# Substitutions in a minibinder against a PIN domain-containing protein

The target is a PIN domain-containing protein from Bacteroidota.

Target sequence: MVLSDTSIWIPYFNGEDSLDMKLKYQMIIEDKLCICPTILQEILQGTSTDIKYLKIRNTTDGLNRLECDAYKAAIGAAEIYRRLREKGVTIRKSNDCLIAWYALHFDIPLWYRDRDFDQISKYFPLRIFKDQNLAS

Starting minibinder: NKKAKLFSIEDKIYDILEKIHAMKENGDDDNDELDELYDEAIRLIAEYAEEGGDKGEKIAEELIKLLNQ

Predicted structure:
Amino acid sequence: MVLSDTSIWIPYFNGEDSLDMKLKYQMIIEDKLCICPTILQEILQGTSTDIKYLKIRNTTDGLNRLECDAYKAAIGAAEIYRRLREKGVTIRKSNDCLIAWYALHFDIPLWYRDRDFDQISKYFPLRIFKDQNLAS
Amino acid sequence: NKKAKLFSIEDKIYDILEKIHAMKENGDDDNDELDELYDEAIRLIAEYAEEGGDKGEKIAEELIKLLNQ
């Protein structure tokens, strides 16, 4: 199972022609991707048409949903942010700490292009999905 | 793979819906190409509903609503 960050979803829905997006398509079909509420909100918020909104919602409805108590997630994300700040690291996107918390809490590799997660991984045992060639 | 087939059909439907909406925004409301796009969308939506079970029927209803906007 892999948690795919918004930074990997956006190019996928925009039709990027790359090995990463071909791998992402394969992982969707093989039920190897999960999603958390924060990522779902980010990708749906970014849509400008009802057609794209429905396309994304229907694609993500079939994914493995990471479900937990929202207050627990909020506290965990805040703890990550505070620990990073103590180390002199300020995360630009508030949601990135929450997304990292989901990956840490469920012990799932995170797939991302956003450098904020590189900073988080220096101070937390965030598993990183690095294998771009996933043989079935 | 049935999931891959359904995913492909759905993707084609979204492409057609976008074409229809773009043509309607440009005022191209009464031509043979638009009629053909509607006919193709309806066929694909029906196929999706038939093969996708209860979930497929629910999604097909949503796609029909978009088609009629």
């Amino acid at each position: 199972m892999v948690l795919s960050d918004t930074s990997i979803w956006i190019p996928y829905f925009n039709g990027e022609d790359s090995l990463d997006m071909k791998l992402k398509y394969q992982m969707i079909i093989e039920d190897k991707l999960c999603i958390c509420p924060t990522i779902l909100q980010e990708i749906l918020q970014g849509t400008s048409t009802d057609i794209k909104y429905l396309k994304i919602r229907n694609t993500t409805d079939g994914l493995n949903r990471l479900e937990c108590d929202a207050y627990k997630a909020a506290i965990g994300a805040a703890e990550i942010y505070r620990r990073l700040r103590e180390k002199g690291v300020t995360i630009r996107k508030s949601n990135d700490c929450l997304i990292a918390w989901y990956a840490l809490h469920f012990d799932i590799p995170l797939w991302y292009r956003d450098r904020d997660f590189d900073q988080i991984s220096k101070y937390f045992p965030l598993r990183i999905f690095k294998d771009q060639n996933l043989a079935s | 793979n049935k999931k891959a087939k359904l995913f492909s059909i759905e993707d084609k439907i979204y492409d057609i819906l976008e074409k229809i909406h773009a043509m309607k925004e440009n005022g191209d409301d009464d031509n043979d190409e638009l009629d053909e796009l509607y006919d193709e969308a309806i066929r694909l939506i029906a196929e999706y509903a038939e093969e996708g079970g209860d979930k497929g029927e629910k999604i097909a209803e949503e796609l029909i609503k978009l088609l009629n906007q």

All structures and effects described here are computational predictions, and none has been confirmed by experiment.

## Asp11→Ala, Glu18→Asn and Leu63→Met

These three binder substitutions leave predicted affinity about the same, so the starting design remains the incumbent. Ala11 gives up a salt bridge to target Lys55, Asn18 still rests against target Ile51, and Met63 only grazes target Leu54. The salt bridge appears dispensable, unless the other changes offset its loss.

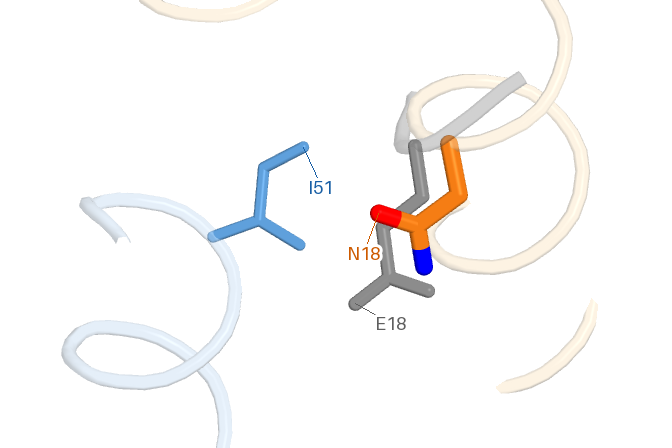
Glu18→Asn beside target Ile51, with the old side chain gray, the new one orange and the target blue. Only one of the repeated predictions is pictured each time, with dashes for its possible hydrogen bonds; only those that persist from model to model count as bonds in the text.

## Lys3→Phe and Tyr14→Glu

Predicted affinity is far lower for this mutant, and the incumbent stays. In the binder's first helix, Lys3 forms a salt bridge with target Asp31 and a hydrogen bond to the backbone of target Ile28. Tyr14 lies against target Leu54 and Lys55 and hydrogen-bonds to target Asn58. Phenylalanine cannot make lysine's polar contacts, and glutamate lacks tyrosine's ring. Either loss could matter, but the mutant cannot be placed reliably on the target.

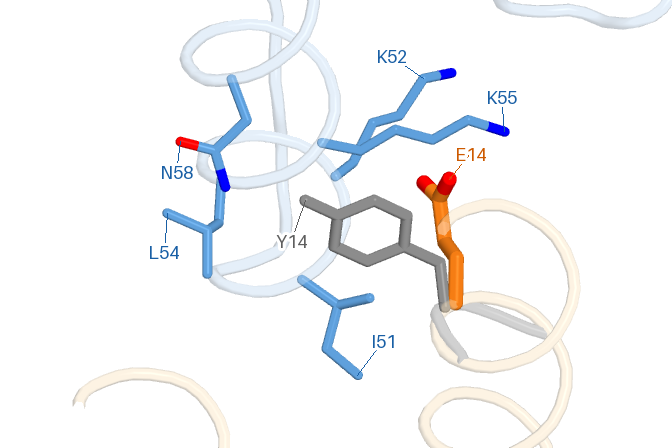
Tyr14→Glu, overlaid on the incumbent's pose, with target Ile51, Lys52, Leu54, Lys55 and Asn58.

## Phe7→Tyr, Tyr14→Arg and His21→Tyr

This combination has much lower predicted affinity and is dropped. Binder Phe7 normally sits among target Tyr25, Ile28, Ile29 and Thr59, a mostly nonpolar patch where an added hydroxyl may fit poorly. Arg14 would bring a positive charge near target Lys55, while the replaced His21 only brushes target Ile51. With no dependable pose for the mutant, the cause stays uncertain.

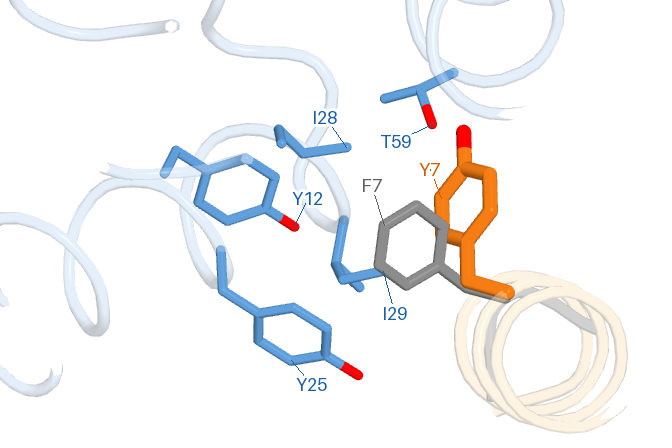
Phe7→Tyr, overlaid on the incumbent's pose, with target Tyr12, Tyr25, Ile28, Ile29 and Thr59.

## Tyr14→Asn, Glu18→Thr and Lys55→Met

Again predicted affinity is far lower, and the incumbent stands. The mutant's binding mode is unresolved. In the incumbent, binder Glu18 touches target Ile51 and binder Lys55 hardly reaches target Gly62. All three large losses so far replace binder Tyr14 with a polar, nonaromatic residue, which suggests that its ring matters, although none changes it alone.

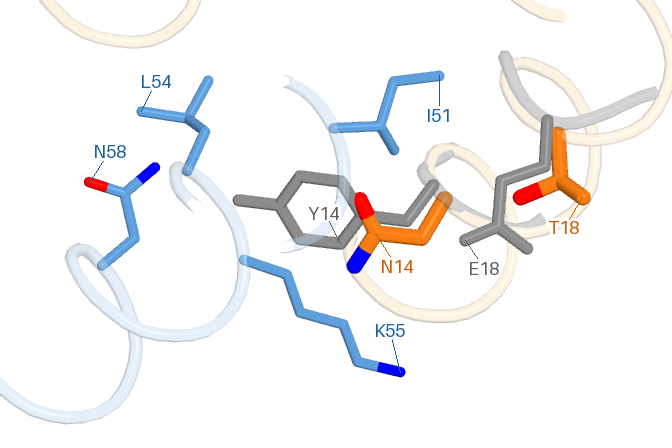
Tyr14→Asn and Glu18→Thr, overlaid on the incumbent's pose, with target Ile51, Leu54, Lys55 and Asn58.

## Tyr38→Phe, Lys58→Arg and Glu62→Met

Together these give higher predicted affinity, and the mutant becomes the incumbent. In the binder's third helix, Glu62 touches only target Leu54, whereas Met62 also covers target Asp50 and Ile51. A flexible nonpolar chain plausibly suits this surface better than a carboxylate near Asp50.

Unlike the lysine it replaces, binder Arg58 engages the target steadily: it contacts Leu54, hydrogen-bonds to Asn58 and pairs with Asp61, though it also approaches the target's positive Arg57. Binder Phe38, in the second helix, makes no lasting contact. The gain cannot be assigned to any one substitution.

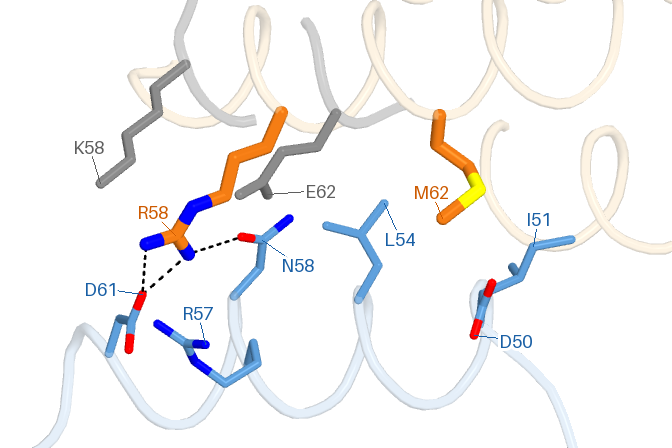
Glu62→Met and Lys58→Arg, with the old binder overlaid on the new pose, beside target Asp50, Ile51, Leu54, Arg57, Asn58 and Asp61.

## Glu18→Tyr, Lys55→Glu and Arg58→Glu

The mutant is far lower in predicted affinity and is not kept. In the incumbent, binder Glu18 hydrogen-bonds to target Thr49, binder Lys55 rests on target Asn58, and binder Arg58 pairs with target Asp61. Two new carboxylates in this region may repel Asp61, but there is no trustworthy pose to confirm that.

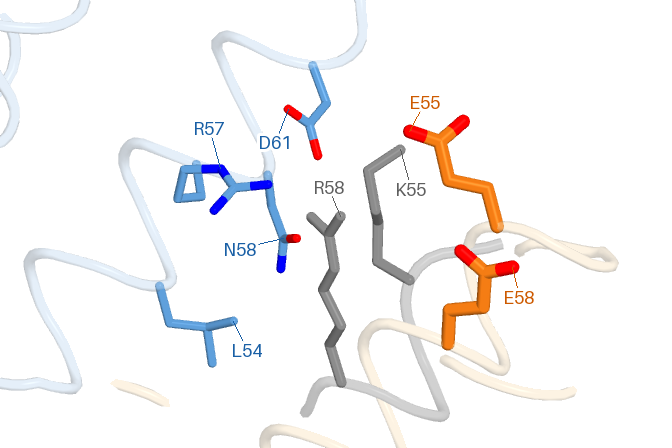
Arg58→Glu and Lys55→Glu, overlaid on the incumbent's pose, with target Leu54, Arg57, Asn58 and Asp61.

## Glu18→Trp, Lys55→Asn and Met62→Leu

Predicted affinity is essentially unchanged, so the incumbent remains. Leu62 covers the same target residues as methionine, consistent with either nonpolar chain serving here. Trp18 trades the hydrogen bond to target Thr49 for packing against it, and Asn55 adds a hydrogen bond to target Asn58. The rearranged contacts bring no net benefit.

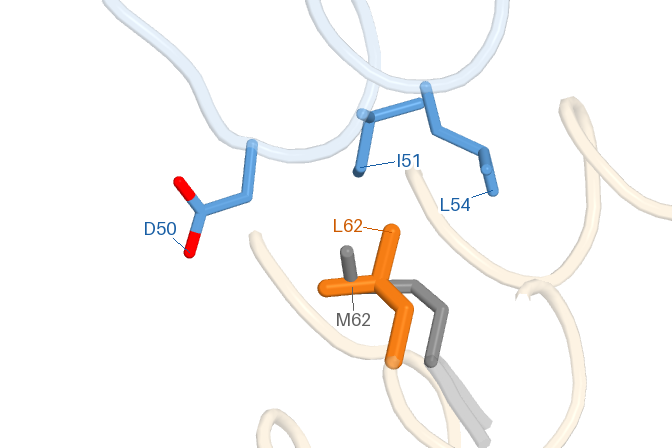
Met62→Leu with target Asp50, Ile51 and Leu54.

## Asp11→Asn and Leu67→Lys

With this pair, predicted affinity is higher, and both substitutions carry forward. Asn11 loses the salt bridge to target Lys55 and only skims that residue and target Tyr25. Binder position 67 has no stable contact before or after. Binder Phe7 regains a contact with target Thr59 that the starting design had, but the contacts do not clearly explain the gain.

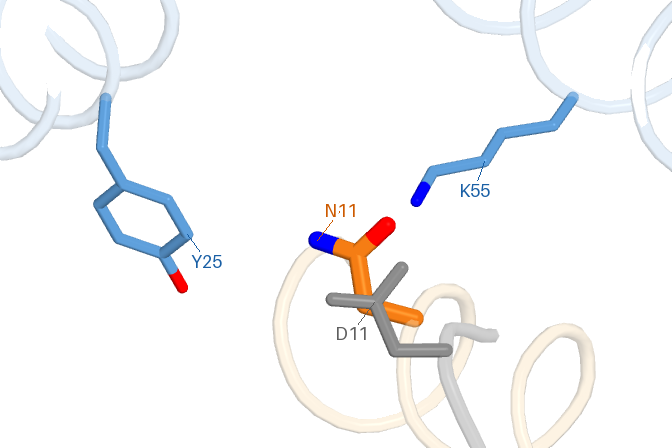
Asp11→Asn with target Tyr25 and Lys55.

## Lys3→Glu

This single substitution makes predicted affinity far lower and is discarded. Binder Lys3 lies against target Ile29, hydrogen-bonds to the target's Ile28 backbone and pairs with its Asp31. The mutant has no reliable pose, but glutamate would presumably turn attraction to Asp31 into repulsion.

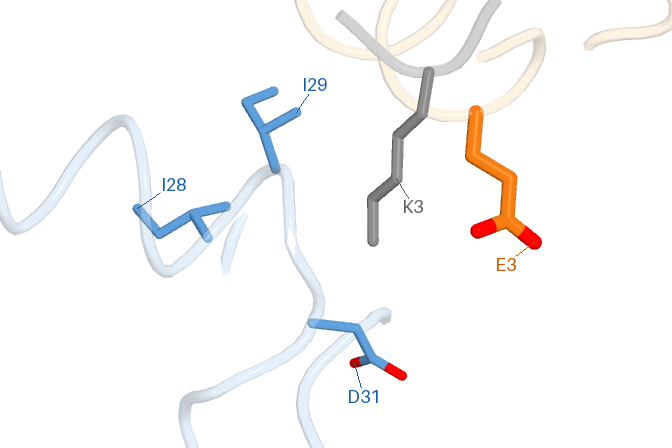
Lys3→Glu with target Ile28, Ile29 and Asp31.

## Glu10→Asn

Lower predicted affinity leaves the incumbent in place. Asn10 settles against target Asn58, which glutamate scarcely reaches, and binder Asp15 and Glu18 gain salt bridges to target Lys55. However, binder Lys3 loses its hydrogen bond to target Ile28, and binder Lys55 leaves target Asn58. These losses may outweigh the new contacts.

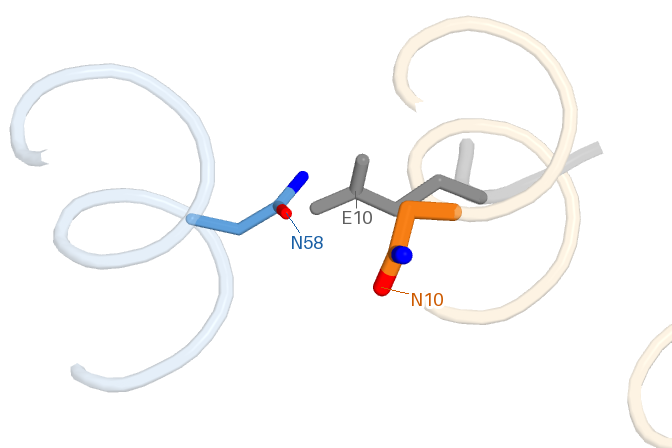
Glu10→Asn with target Asn58.

## Phe7→Leu

Predicted affinity holds about level, and the incumbent keeps Phe7. Leucine retains contact with target Tyr25 but not with target Ile28, Ile29 or Thr59. A smaller hydrophobic side chain seems sufficient despite covering less of the patch.

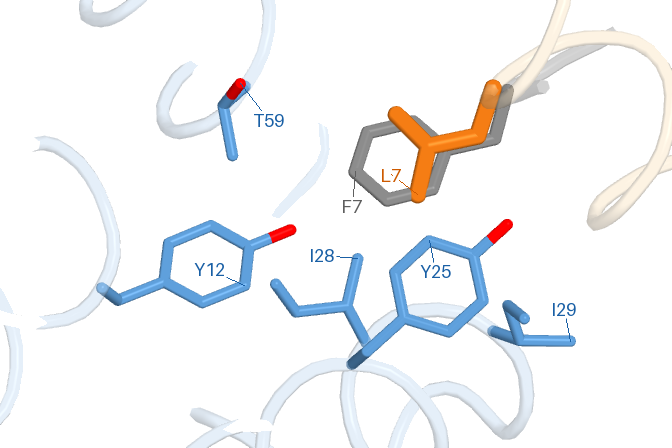
Phe7→Leu with target Tyr12, Tyr25, Ile28, Ile29 and Thr59.

## Lys3→Glu, Asn11→Phe and His21→Arg

This mutant shows much lower predicted affinity and is set aside. Its placement on the target is uncertain. The charge reversal facing target Asp31 already causes a large loss alone, so little can be learned about Phe11, or about replacing His21, which in the incumbent now rests on target Ile51.

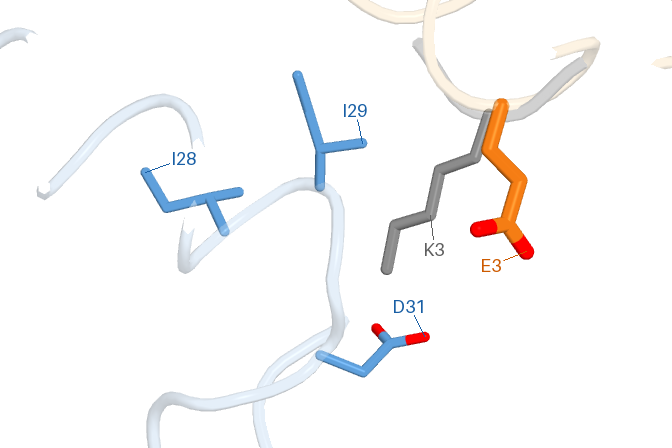
Lys3→Glu, overlaid on the incumbent's pose, with target Ile28, Ile29 and Asp31.

## Glu10→Pro, Tyr14→Phe and Lys55→Gly

Predicted affinity comes out lower, and the incumbent is retained. Phe14 still lies against target Leu54 and Lys55, and touches target Asn58 without hydrogen-bonding to it. Pro10 also meets Asn58, Gly55 loses contact with it, and binder Lys3 loses its hydrogen bond to target Ile28.

Proline and glycine both tend to destabilize helices, so the missing hydroxyl need not be the cause. The drop is milder than in the mutants without a ring at position 14, which fits a role for aromatic packing.

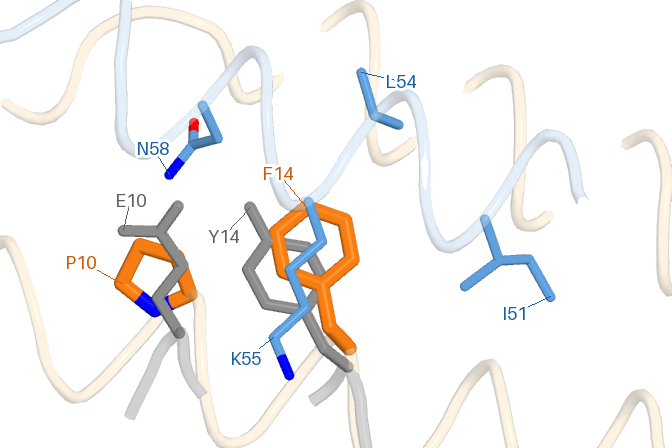
Tyr14→Phe and Glu10→Pro with target Ile51, Leu54, Lys55 and Asn58.

## Ser8→Ala

The alanine mutant has higher predicted affinity and takes over as incumbent. Both serine and alanine make only glancing contact with target Tyr25, so the contacts offer no explanation. Alanine's greater helix propensity may steady the binder segment carrying Lys3 and Phe7.

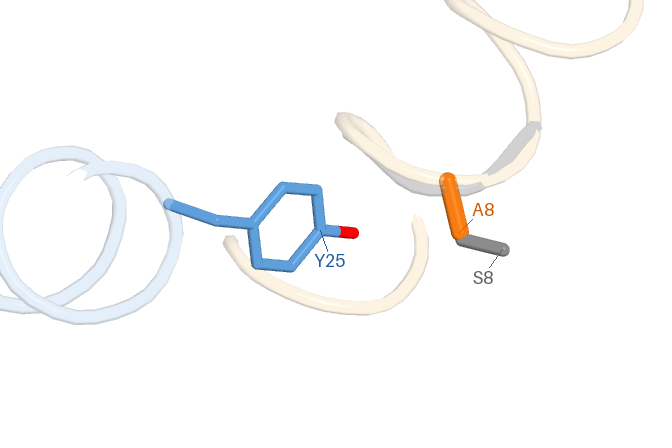
Ser8→Ala with target Tyr25.

## Arg58→Ala

Predicted affinity is higher again, and Ala58 joins the incumbent. Arginine's hydrogen bond to target Asn58 and salt bridge to target Asp61 disappear, leaving only a light touch on target Leu54. The like-charge approach to target Arg57 also disappears, and binder Lys55 now pairs with Asp61. The binder thus appears to keep a salt bridge while shedding a repulsion.

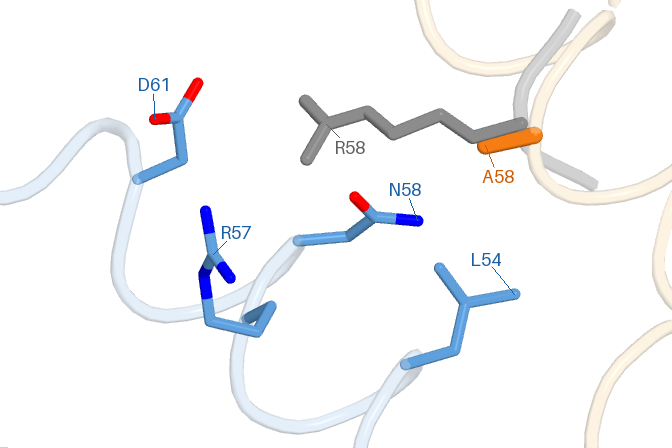
Arg58→Ala with target Leu54, Arg57, Asn58 and Asp61.

## Ala49→Gly and Ala58→Arg

These substitutions give lower predicted affinity, and neither is kept. Arg58 recovers its former contacts, including its closeness to target Arg57, and binder Lys55 loses its salt bridge to target Asp61. Reversing the previous gain could account for the result, although Gly49, which makes no steady target contact, might also loosen the second helix.

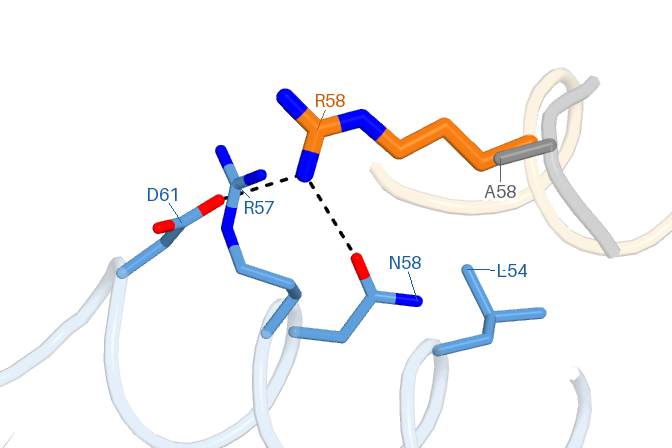
Ala58→Arg with target Leu54, Arg57, Asn58 and Asp61.

## The final design

The best design overall carries Ser8→Ala, Asp11→Asn, Tyr38→Phe, Lys58→Ala, Glu62→Met and Leu67→Lys. Its predicted affinity is far higher than the starting design's, and its interface is modelled with confidence.

Final sequence: NKKAKLFAIENKIYDILEKIHAMKENGDDDNDELDELFDEAIRLIAEYAEEGGDKGEAIAEMLIKLKNQ

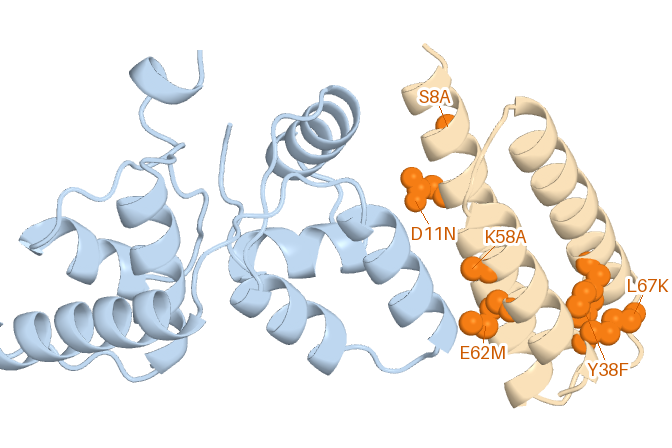
The final complex, with the target pale blue, the binder pale orange and side chains that differ from the start as orange spheres.

## What the target wants from a binder

The predictions favor two anchors on the binder's first helix. One is a positive hydrogen-bond donor at position 3, where lysine meets target Asp31 and the Ile28 backbone. The other, inferred only from combined substitutions, is an aromatic ring at position 14, where tyrosine covers target Leu54 and Lys55 and bonds to Asn58. Between them, position 7 accepts phenylalanine or leucine against target Tyr25, and position 8 does better with alanine than serine.

Binder Leu17, Glu18, His21, Met62 and Leu66 surround target Ile51, and methionine or leucine appears suitable at 62. On the third helix, the favored design pairs binder Lys55 with target Asp61 and binder Lys65 with target Asp50, leaving position 58 small and neutral near target Arg57.

The predictions argue against glutamate at binder position 3 and asparagine at 10. Less directly, they disfavor polar, nonaromatic residues at 14, acids at both 55 and 58, and proline or glycine within the helices. A salt bridge is not always worth keeping: the favored design does without those at binder positions 11 and 58.